Nanobody design against an actinomycete hydrolase

The starting design is a 117-residue nanobody modelled against a hydrolase from an Actinomycetota bacterium. Nothing here has been tested at the bench: the structures and all effects on binding are computed.

Target sequence, possibly a single domain: MEEAQVKHVLIIHGWRNSRAQDHWQRHLATALRKAGHNVHYPQLPDTESPNFADWAQVLIAELEMISASKRDGEEVVVLVHSLGCSTWLRLGVDGLLPIVPDRLLLVAPPDSSMLADVSSFIVESTELVKTALHASAKDITLLGSDDDPWMPRGIQETHGNALGLEAQIFEGAKHLALGDGFGHWQGVIDWVLEPTANLRIR

Starting nanobody: EVQLVESGGGLVQPGGSLRLSCVGSGRIDSLLAAGWYRQAPGQEPEFLARILRNDFTLYADSVKGRFTISRDLAKSTVYLQMDYLKPEDTAVYYCNAIDARTIKEAWGQGTQVTVSS

Backbone model:
Amino acid sequence: MEEAQVKHVLIIHGWRNSRAQDHWQRHLATALRKAGHNVHYPQLPDTESPNFADWAQVLIAELEMISASKRDGEEVVVLVHSLGCSTWLRLGVDGLLPIVPDRLLLVAPPDSSMLADVSSFIVESTELVKTALHASAKDITLLGSDDDPWMPRGIQETHGNALGLEAQIFEGAKHLALGDGFGHWQGVIDWVLEPTANLRIR
Amino acid sequence: EVQLVESGGGLVQPGGSLRLSCVGSGRIDSLLAAGWYRQAPGQEPEFLARILRNDFTLYADSVKGRFTISRDLAKSTVYLQMDYLKPEDTAVYYCNAIDARTIKEAWGQGTQVTVSS
Repeated sequence: MEEAQVKHVLIIHGWRNSRAQDHWQRHLATALRKAGHNVHYPQLPDTESPNFADWAQVLIAELEMISASKRDGEEVVVLVHSLGCSTWLRLGVDGLLPIVPDRLLLVAPPDSSMLADVSSFIVESTELVKTALHASAKDITLLGSDDDPWMPRGIQETHGNALGLEAQIFEGAKHLALGDGFGHWQGVIDWVLEPTANLRIR
Repeated sequence: EVQLVESGGGLVQPGGSLRLSCVGSGRIDSLLAAGWYRQAPGQEPEFLARILRNDFTLYADSVKGRFTISRDLAKSTVYLQMDYLKPEDTAVYYCNAIDARTIKEAWGQGTQVTVSS
């Protein structure tokens, strides 16, 4: 008989996101809180015209709170979507992360070529970024679609190869956003609770 | 704003060792991310090493196994131990810190390392 342990979960939204009621990240936060887990789902500032330094300050504070509240053996899980992925990559390479989560889920990272209007978030997937990413979390899952307009070169051919990760590719999932049919995403809820769960379950 | 001062550079023979120090005028604490870069004339700056807030370390492939970054928080000092030095390591070495509270970056003035017979 296995005793349930509290998980500490940080959910990082993307560009132009207000944590809408129907978004999969909001549903995830609700489900995990109902299951008794510690959930951090901050509203990041100025989502229409965001700046990396502003987002970084909030996220570092959230990670510090997780570090202060977690007990030994309690799992830390971080889930990032879209521009949140770019944010995590830069936090890693800049050496600003205060803890190393047990699991990191990167959902639909954008191509850096698509980020001209939010240039403070641009991080080229170089050898250094690869090394920093793999130091930033104990287990990393890369996930995206085959038809993401924010990743025209293909997620595997771009981030997957450059960062040394095999991408899980969802057919027709676009940007895995609310308007792409990703309101409720049972697979990600299940996956946070049990890492062997099928992320593809909608 | 922290000010950083490097020291420990100089002339050394191939195969030799040097230890660089970087002293902060403000407190170098666990909220500062510290690292080392170098720049040879006519070349782009090269990342060498970073010590993360959780004391995990990152190294560029070019120096992995030969260079070691460390810090002594009581002395507000970050170190770069350089072993098995090669002529290709000749450059100006800079330490750098990013304050996790403000995301502001600080750089030292640099210290020259010359590896020559």

Numbering runs sequentially along each chain, without an antibody numbering scheme.

The nanobody sits over a target loop and its neighbouring helices. Its Ala33 (CDR1) and Leu52 (CDR2) rest against target Gly95. Also in CDR2, Arg50 touches Asp94 and hydrogen bonds to the Val93 backbone, while Arg53 forms a salt bridge with Glu64 and hydrogen bonds to the Leu96 backbone. Binder Phe47, Phe56 and Leu58 meet the helix carrying Leu128, Thr131, Ala132 and Ala135. In CDR3, Ile98 lies against target Asp94 and Leu96, and Ile103 against Ala53, Ala56, Gln57 and Leu96.

Each variant makes one change to the parent sequence, meaning the best design so far, and is compared with it.

1. Ala33→Ser in CDR1 gives a large predicted gain. Alanine only touches target Gly95; serine keeps that contact and adds a hydrogen bond to the Asp94 backbone. Binder Arg53 also gains a main-chain hydrogen bond with Gly95 and Phe56 reaches Thr131, although Arg50 lets go of Val93 and Asp94. A small hydroxyl probably suits this spot because it can satisfy an exposed backbone group with little added bulk. This variant becomes the parent sequence.

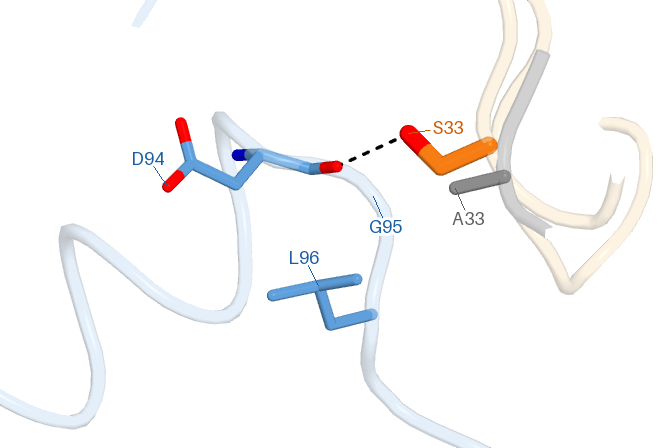
Ala33→Ser beside target Asp94, Gly95 and Leu96, with the old side chain in gray, the new one in orange and target residues in blue. Here and below, any dashes link polar atoms that lie close in one sampled model; a bond that most other predictions lack is treated as absent in the text.

2. Leu52→Gly in CDR2 is expected to enhance affinity. Leucine lies against target Gly95, which glycine only grazes. Around it, binder Arg50 regains Asp94, Asn54 reaches Ile99 and Phe56 meets Gly95, while Ser33 loses Gly95, Phe56 loses Thr131 and Leu58 loses Ala132. Removing the side chain may let CDR2 settle more comfortably around the target loop. Gly52 joins Ser33 in the parent sequence.

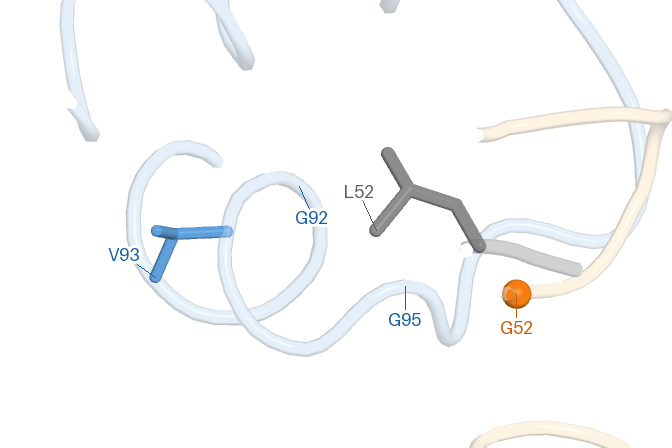
Leu52→Gly with target Gly92, Val93 and Gly95.

3. With Ile98→Trp in CDR3, the variant ranks lower. Tryptophan touches the same target residues as isoleucine, Asp94 and Leu96. Binder Ser33 even recovers Gly95, and the Arg101 backbone gains a hydrogen bond to Gln57. The contacts do not explain the loss, though the large indole may fit awkwardly here. Ile98 stays.

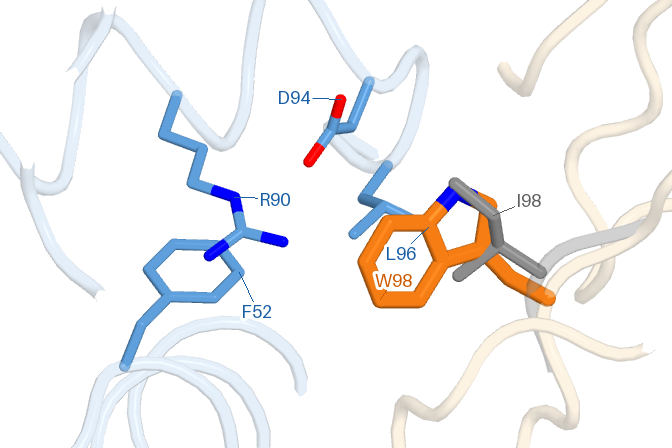
Ile98→Trp among target Phe52, Arg90, Asp94 and Leu96.

4. Leu58→Phe in CDR2 is predicted to impair binding. Leucine sits against target Leu128 and Thr131; the ring keeps Leu128 but trades Thr131 for Ala132. Binder Phe56 loses Gly95 and Ala132, and Asn54 loses Ile99. New contacts from Ser33 to Gly95 and Ile103 to Leu96 apparently do not compensate. The ring may be crowding Phe56 out of place, and the change is dropped.

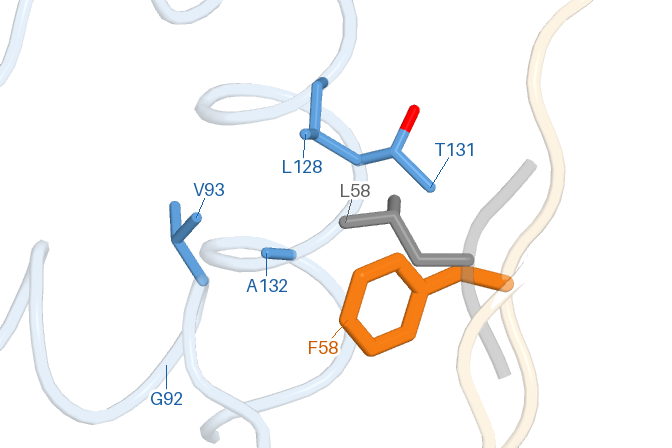
Leu58→Phe with target Val93, Leu128, Thr131 and Ala132.

5. Ala100→Val in CDR3 leaves predicted binding about the same. Alanine is at the edge of contact with target Ile60 and Leu96. The larger valine meets Leu96 properly, but binder Ile103 loses Gln57, so the two effects may cancel. The parent sequence keeps alanine.

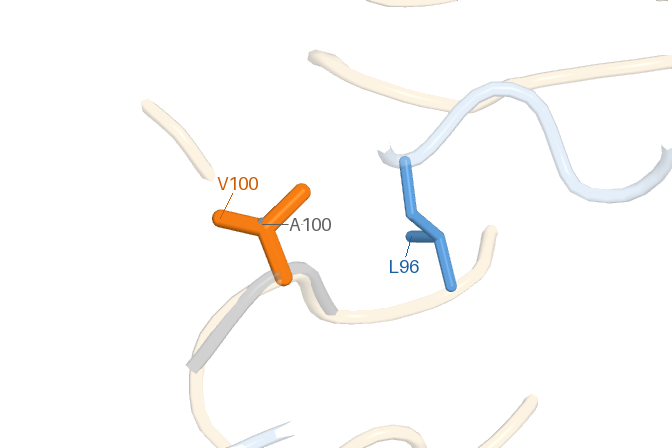
Ala100→Val next to target Leu96.

6. For Leu58→Tyr, the result is a predicted loss. Tyrosine hydrogen bonds to the target Gly92 backbone and touches Val93 and Ala132, but gives up leucine's contacts with Leu128 and Thr131. The surrounding gains and losses match those with phenylalanine, including the withdrawal of binder Phe56 from Gly95 and Ala132. A new hydrogen bond seems insufficient to pay for that rearrangement, so leucine remains.

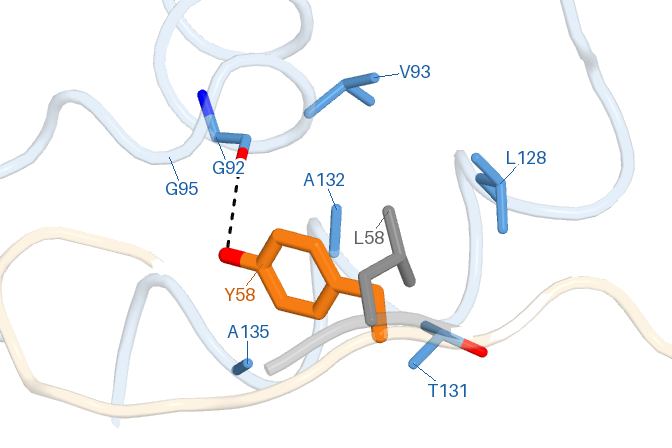
Leu58→Tyr with target Gly92, Val93, Leu128, Thr131 and Ala132.

7. Ala100→Ser ranks about level with the parent sequence. Like alanine, serine only brushes target Ile60 and Leu96, and its hydroxyl makes no hydrogen bond across the interface. Together with the valine result, this suggests a peripheral position that accepts small side chains of either polarity. The change is not kept.

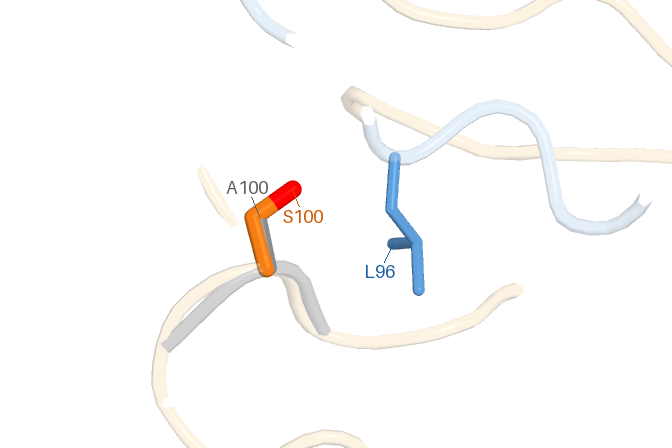
Ala100→Ser next to target Leu96.

8. Ser33→Tyr is expected to reduce affinity sharply. Tyrosine lies against target Gly95 and Leu96 but lacks serine's hydrogen bond to the Asp94 backbone. Binder Arg53 loses its main-chain bond with Gly95 and its contacts with Leu96 and Leu97. In return, Arg50 hydrogen bonds to the Val93 and Asp94 backbone, and Leu58 reaches Ala132. Both serine and tyrosine carry a hydroxyl, so size and placement probably decide this result, with the ring disturbing the close approach to the loop. Ser33 is retained.

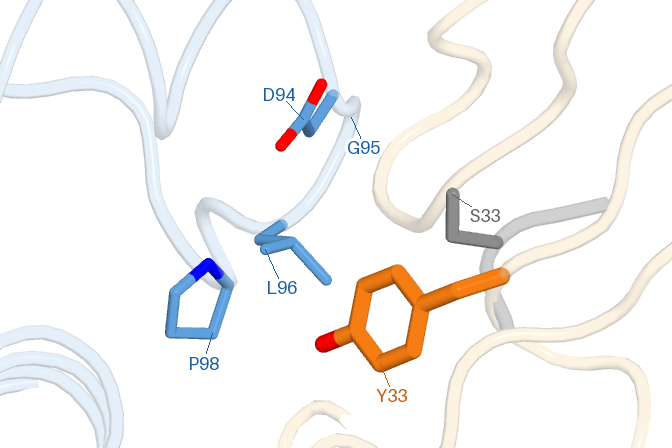
Ser33→Tyr with target Asp94, Gly95, Leu96 and Pro98.

9. A large predicted loss follows Arg50→Asn in CDR2. Arginine lies against target Asp94, whereas the shorter asparagine hardly reaches Asp94 or Gly95. Binder Asn54 also loses Ile99, and Phe56 loses Gly95. Arginine's length and its positive charge near an acidic residue could both matter, although no salt bridge is modelled here. Arginine stays.

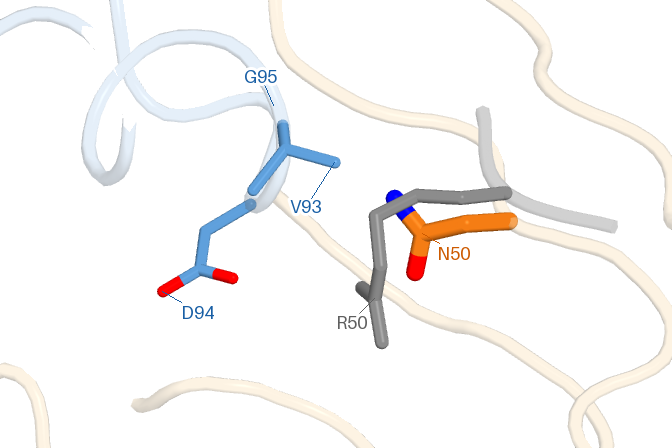
Arg50→Asn facing target Val93, Asp94 and Gly95.

10. Asn54→Ser in CDR2 makes little predicted difference. Asparagine hydrogen bonds to the target Pro98 backbone and touches Ile99 and Val100. Serine gives up that packing and instead hydrogen bonds to the backbone of Leu97, Pro98 and Ile99. The extra polar bonding may simply offset the lost surface, and the parent sequence is unchanged.

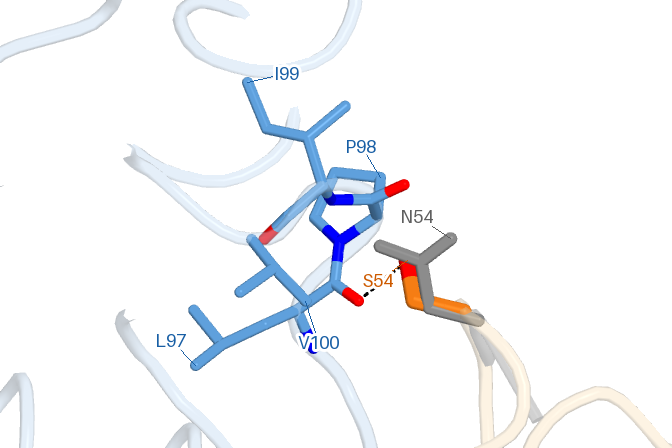
Asn54→Ser along target Leu97, Pro98, Ile99 and Val100.

11. The Leu32→Ser variant, in CDR1, ranks about the same. Both side chains make only marginal contact with target Gly95, and binder Arg53 loses Leu97 at no clear cost. Swapping a hydrophobic residue for a small polar one probably matters little because this position is largely outside the interface. Leucine is kept.

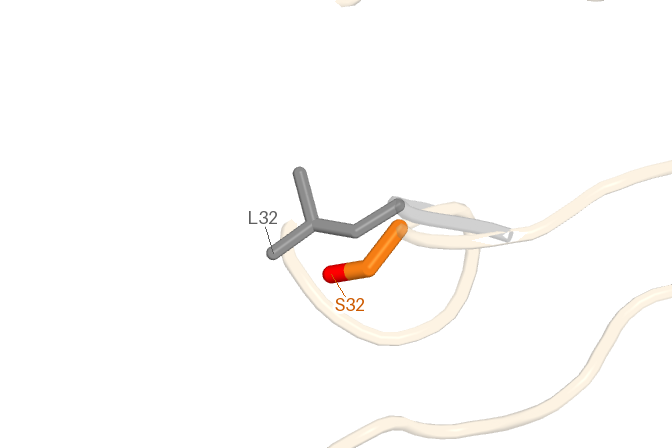
Leu32→Ser, with no target residue near enough to be drawn.

12. With Asn54→Val, expected affinity is essentially unchanged. Valine touches target Pro98 and Val100, but loses the Ile99 contact and cannot reproduce asparagine's side-chain hydrogen bonding. Since serine does no better with more such bonds, hydrogen bonding here seems dispensable. Asn54 remains.

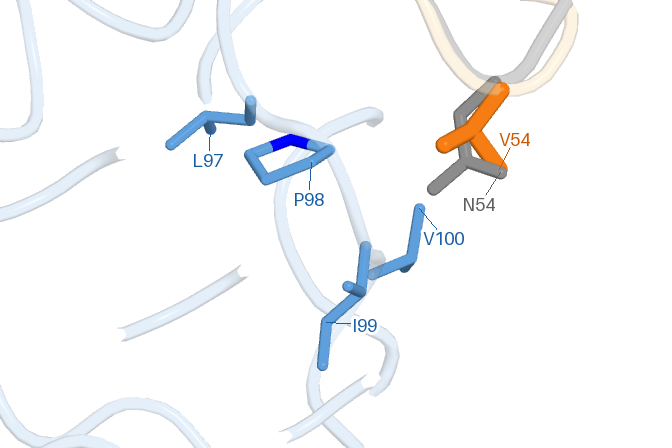
Asn54→Val along target Leu97, Pro98, Ile99 and Val100.

13. Arg50→Tyr ranks far lower. Tyrosine still contacts target Asp94, and binder Ile103 gains Leu96, so the contacts alone do not account for the drop. Asparagine and tyrosine differ greatly in size but are both neutral, which suggests that arginine's charge, or its long flexible shape, is what suits this site. The parent sequence keeps Arg50.

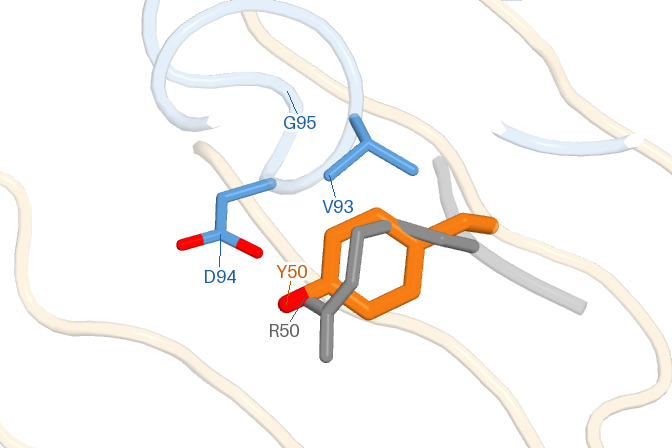
Arg50→Tyr facing target Val93, Asp94 and Gly95.

14. Ile103→Leu in CDR3 is neutral for predicted binding. Isoleucine covers target Phe52, Ala53, Ala56 and Gln57. Leucine keeps all but Phe52, and the binder's Arg101 backbone picks up a hydrogen bond to Gln57. This helix face appears to accept either branched aliphatic shape. The change is not carried forward.

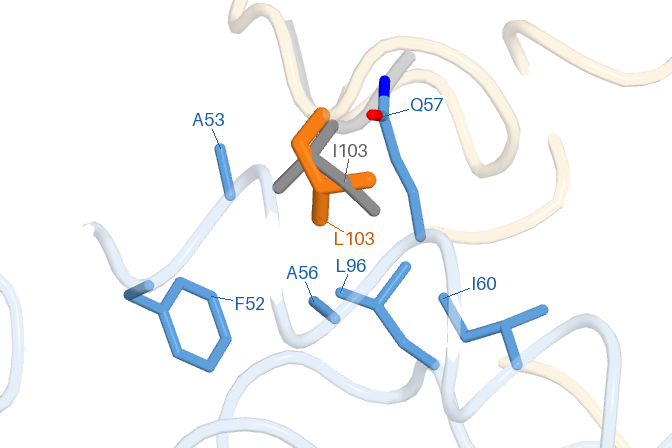
Ile103→Leu against target Phe52, Ala53, Ala56 and Gln57.

15. Ile98→Met is predicted to impair binding. Methionine preserves the contacts with target Asp94 and Leu96. Binder Ile103 trades Gln57 for Leu96, and Asn54 loses Ile99. With tryptophan also ranking lower despite touching the same residues, isoleucine's compact, branched shape may fit better than a longer or larger side chain. Isoleucine stays.

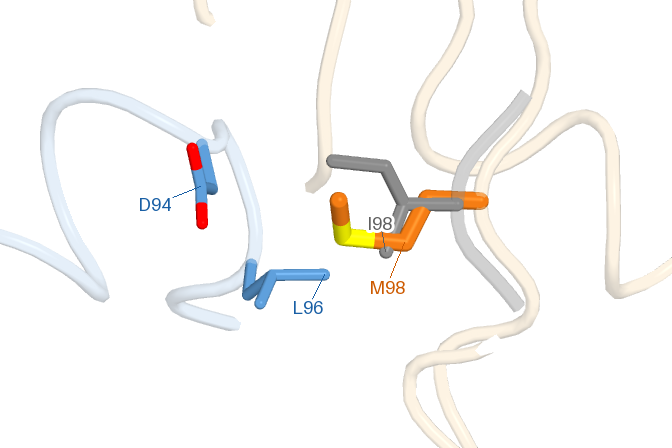
Ile98→Met beside target Asp94 and Leu96.

16. Asn54→Arg brings neither a clear predicted gain nor a loss. Arginine lies along target Pro98 and Ile99, giving up the backbone hydrogen bond and the Val100 contact without forming a salt bridge. Small polar, hydrophobic and long charged residues all rank similarly here, as might be expected at an open rim. The parent sequence retains asparagine.

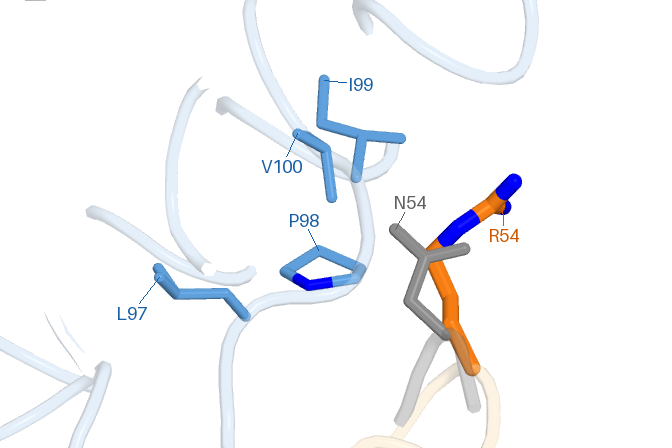
Asn54→Arg along target Leu97, Pro98, Ile99 and Val100.

17. Leu58→Trp is expected to reduce affinity. The indole leaves target Leu128 and Thr131 for Val93, Gly95 and Ala132. As with the other aromatics, binder Ser33 and Ile103 gain contacts, while Phe56 loses Gly95 and Ala132 and Asn54 loses Ile99. The repeated pattern suggests that a ring here competes with Phe56 for room. Leu58 is kept.

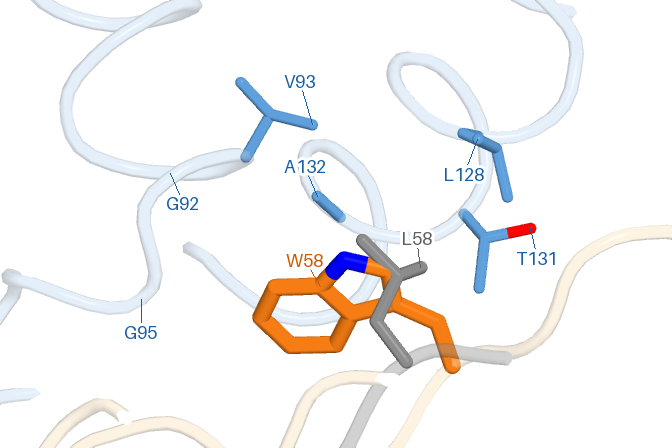
Leu58→Trp with target Val93, Gly95, Leu128, Thr131 and Ala132.

The best design overall is variant 2, carrying Ala33→Ser and Leu52→Gly. It ranks far higher than the starting design, and its interface is predicted with confidence.

Final nanobody: EVQLVESGGGLVQPGGSLRLSCVGSGRIDSLLSAGWYRQAPGQEPEFLARIGRNDFTLYADSVKGRFTISRDLAKSTVYLQMDYLKPEDTAVYYCNAIDARTIKEAWGQGTQVTVSS

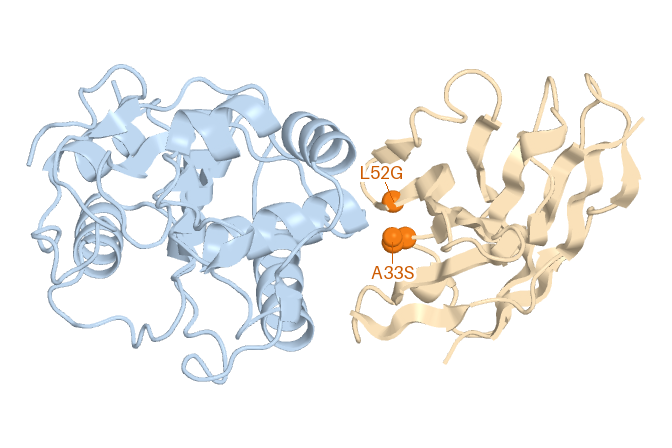
The final complex, with the target in pale blue, the nanobody in pale orange and the side chains that differ from the start as orange spheres.

For this target, the predictions favor a close fit around the loop containing Asp94, Gly95 and Leu96. On the binder, that means serine at 33 to hydrogen bond with the Asp94 backbone, glycine rather than leucine at 52, arginine at 50 beside Asp94, and a compact isoleucine at 98 against Asp94 and Leu96. Binder Arg53 supplies the salt bridge to Glu64 and a main-chain bond to Gly95, though it is never varied.

On the flanking helices, the predictions favor leucine at binder position 58 against Leu128 and Thr131, and either isoleucine or leucine at 103 against Ala53, Ala56 and Gln57. Binder Phe47 and Phe56, also never varied, add contacts with Leu128, Ala132 and Ala135. Positions 32, 54 and 100 tolerate the replacements tried, without a clear predicted gain.

The changes to avoid, by these predictions, are above all tyrosine at 33 and asparagine or tyrosine at 50, followed by aromatics at 58 and tryptophan or methionine at 98. Added bulk around the central loop tends to rank lower even when it makes new contacts.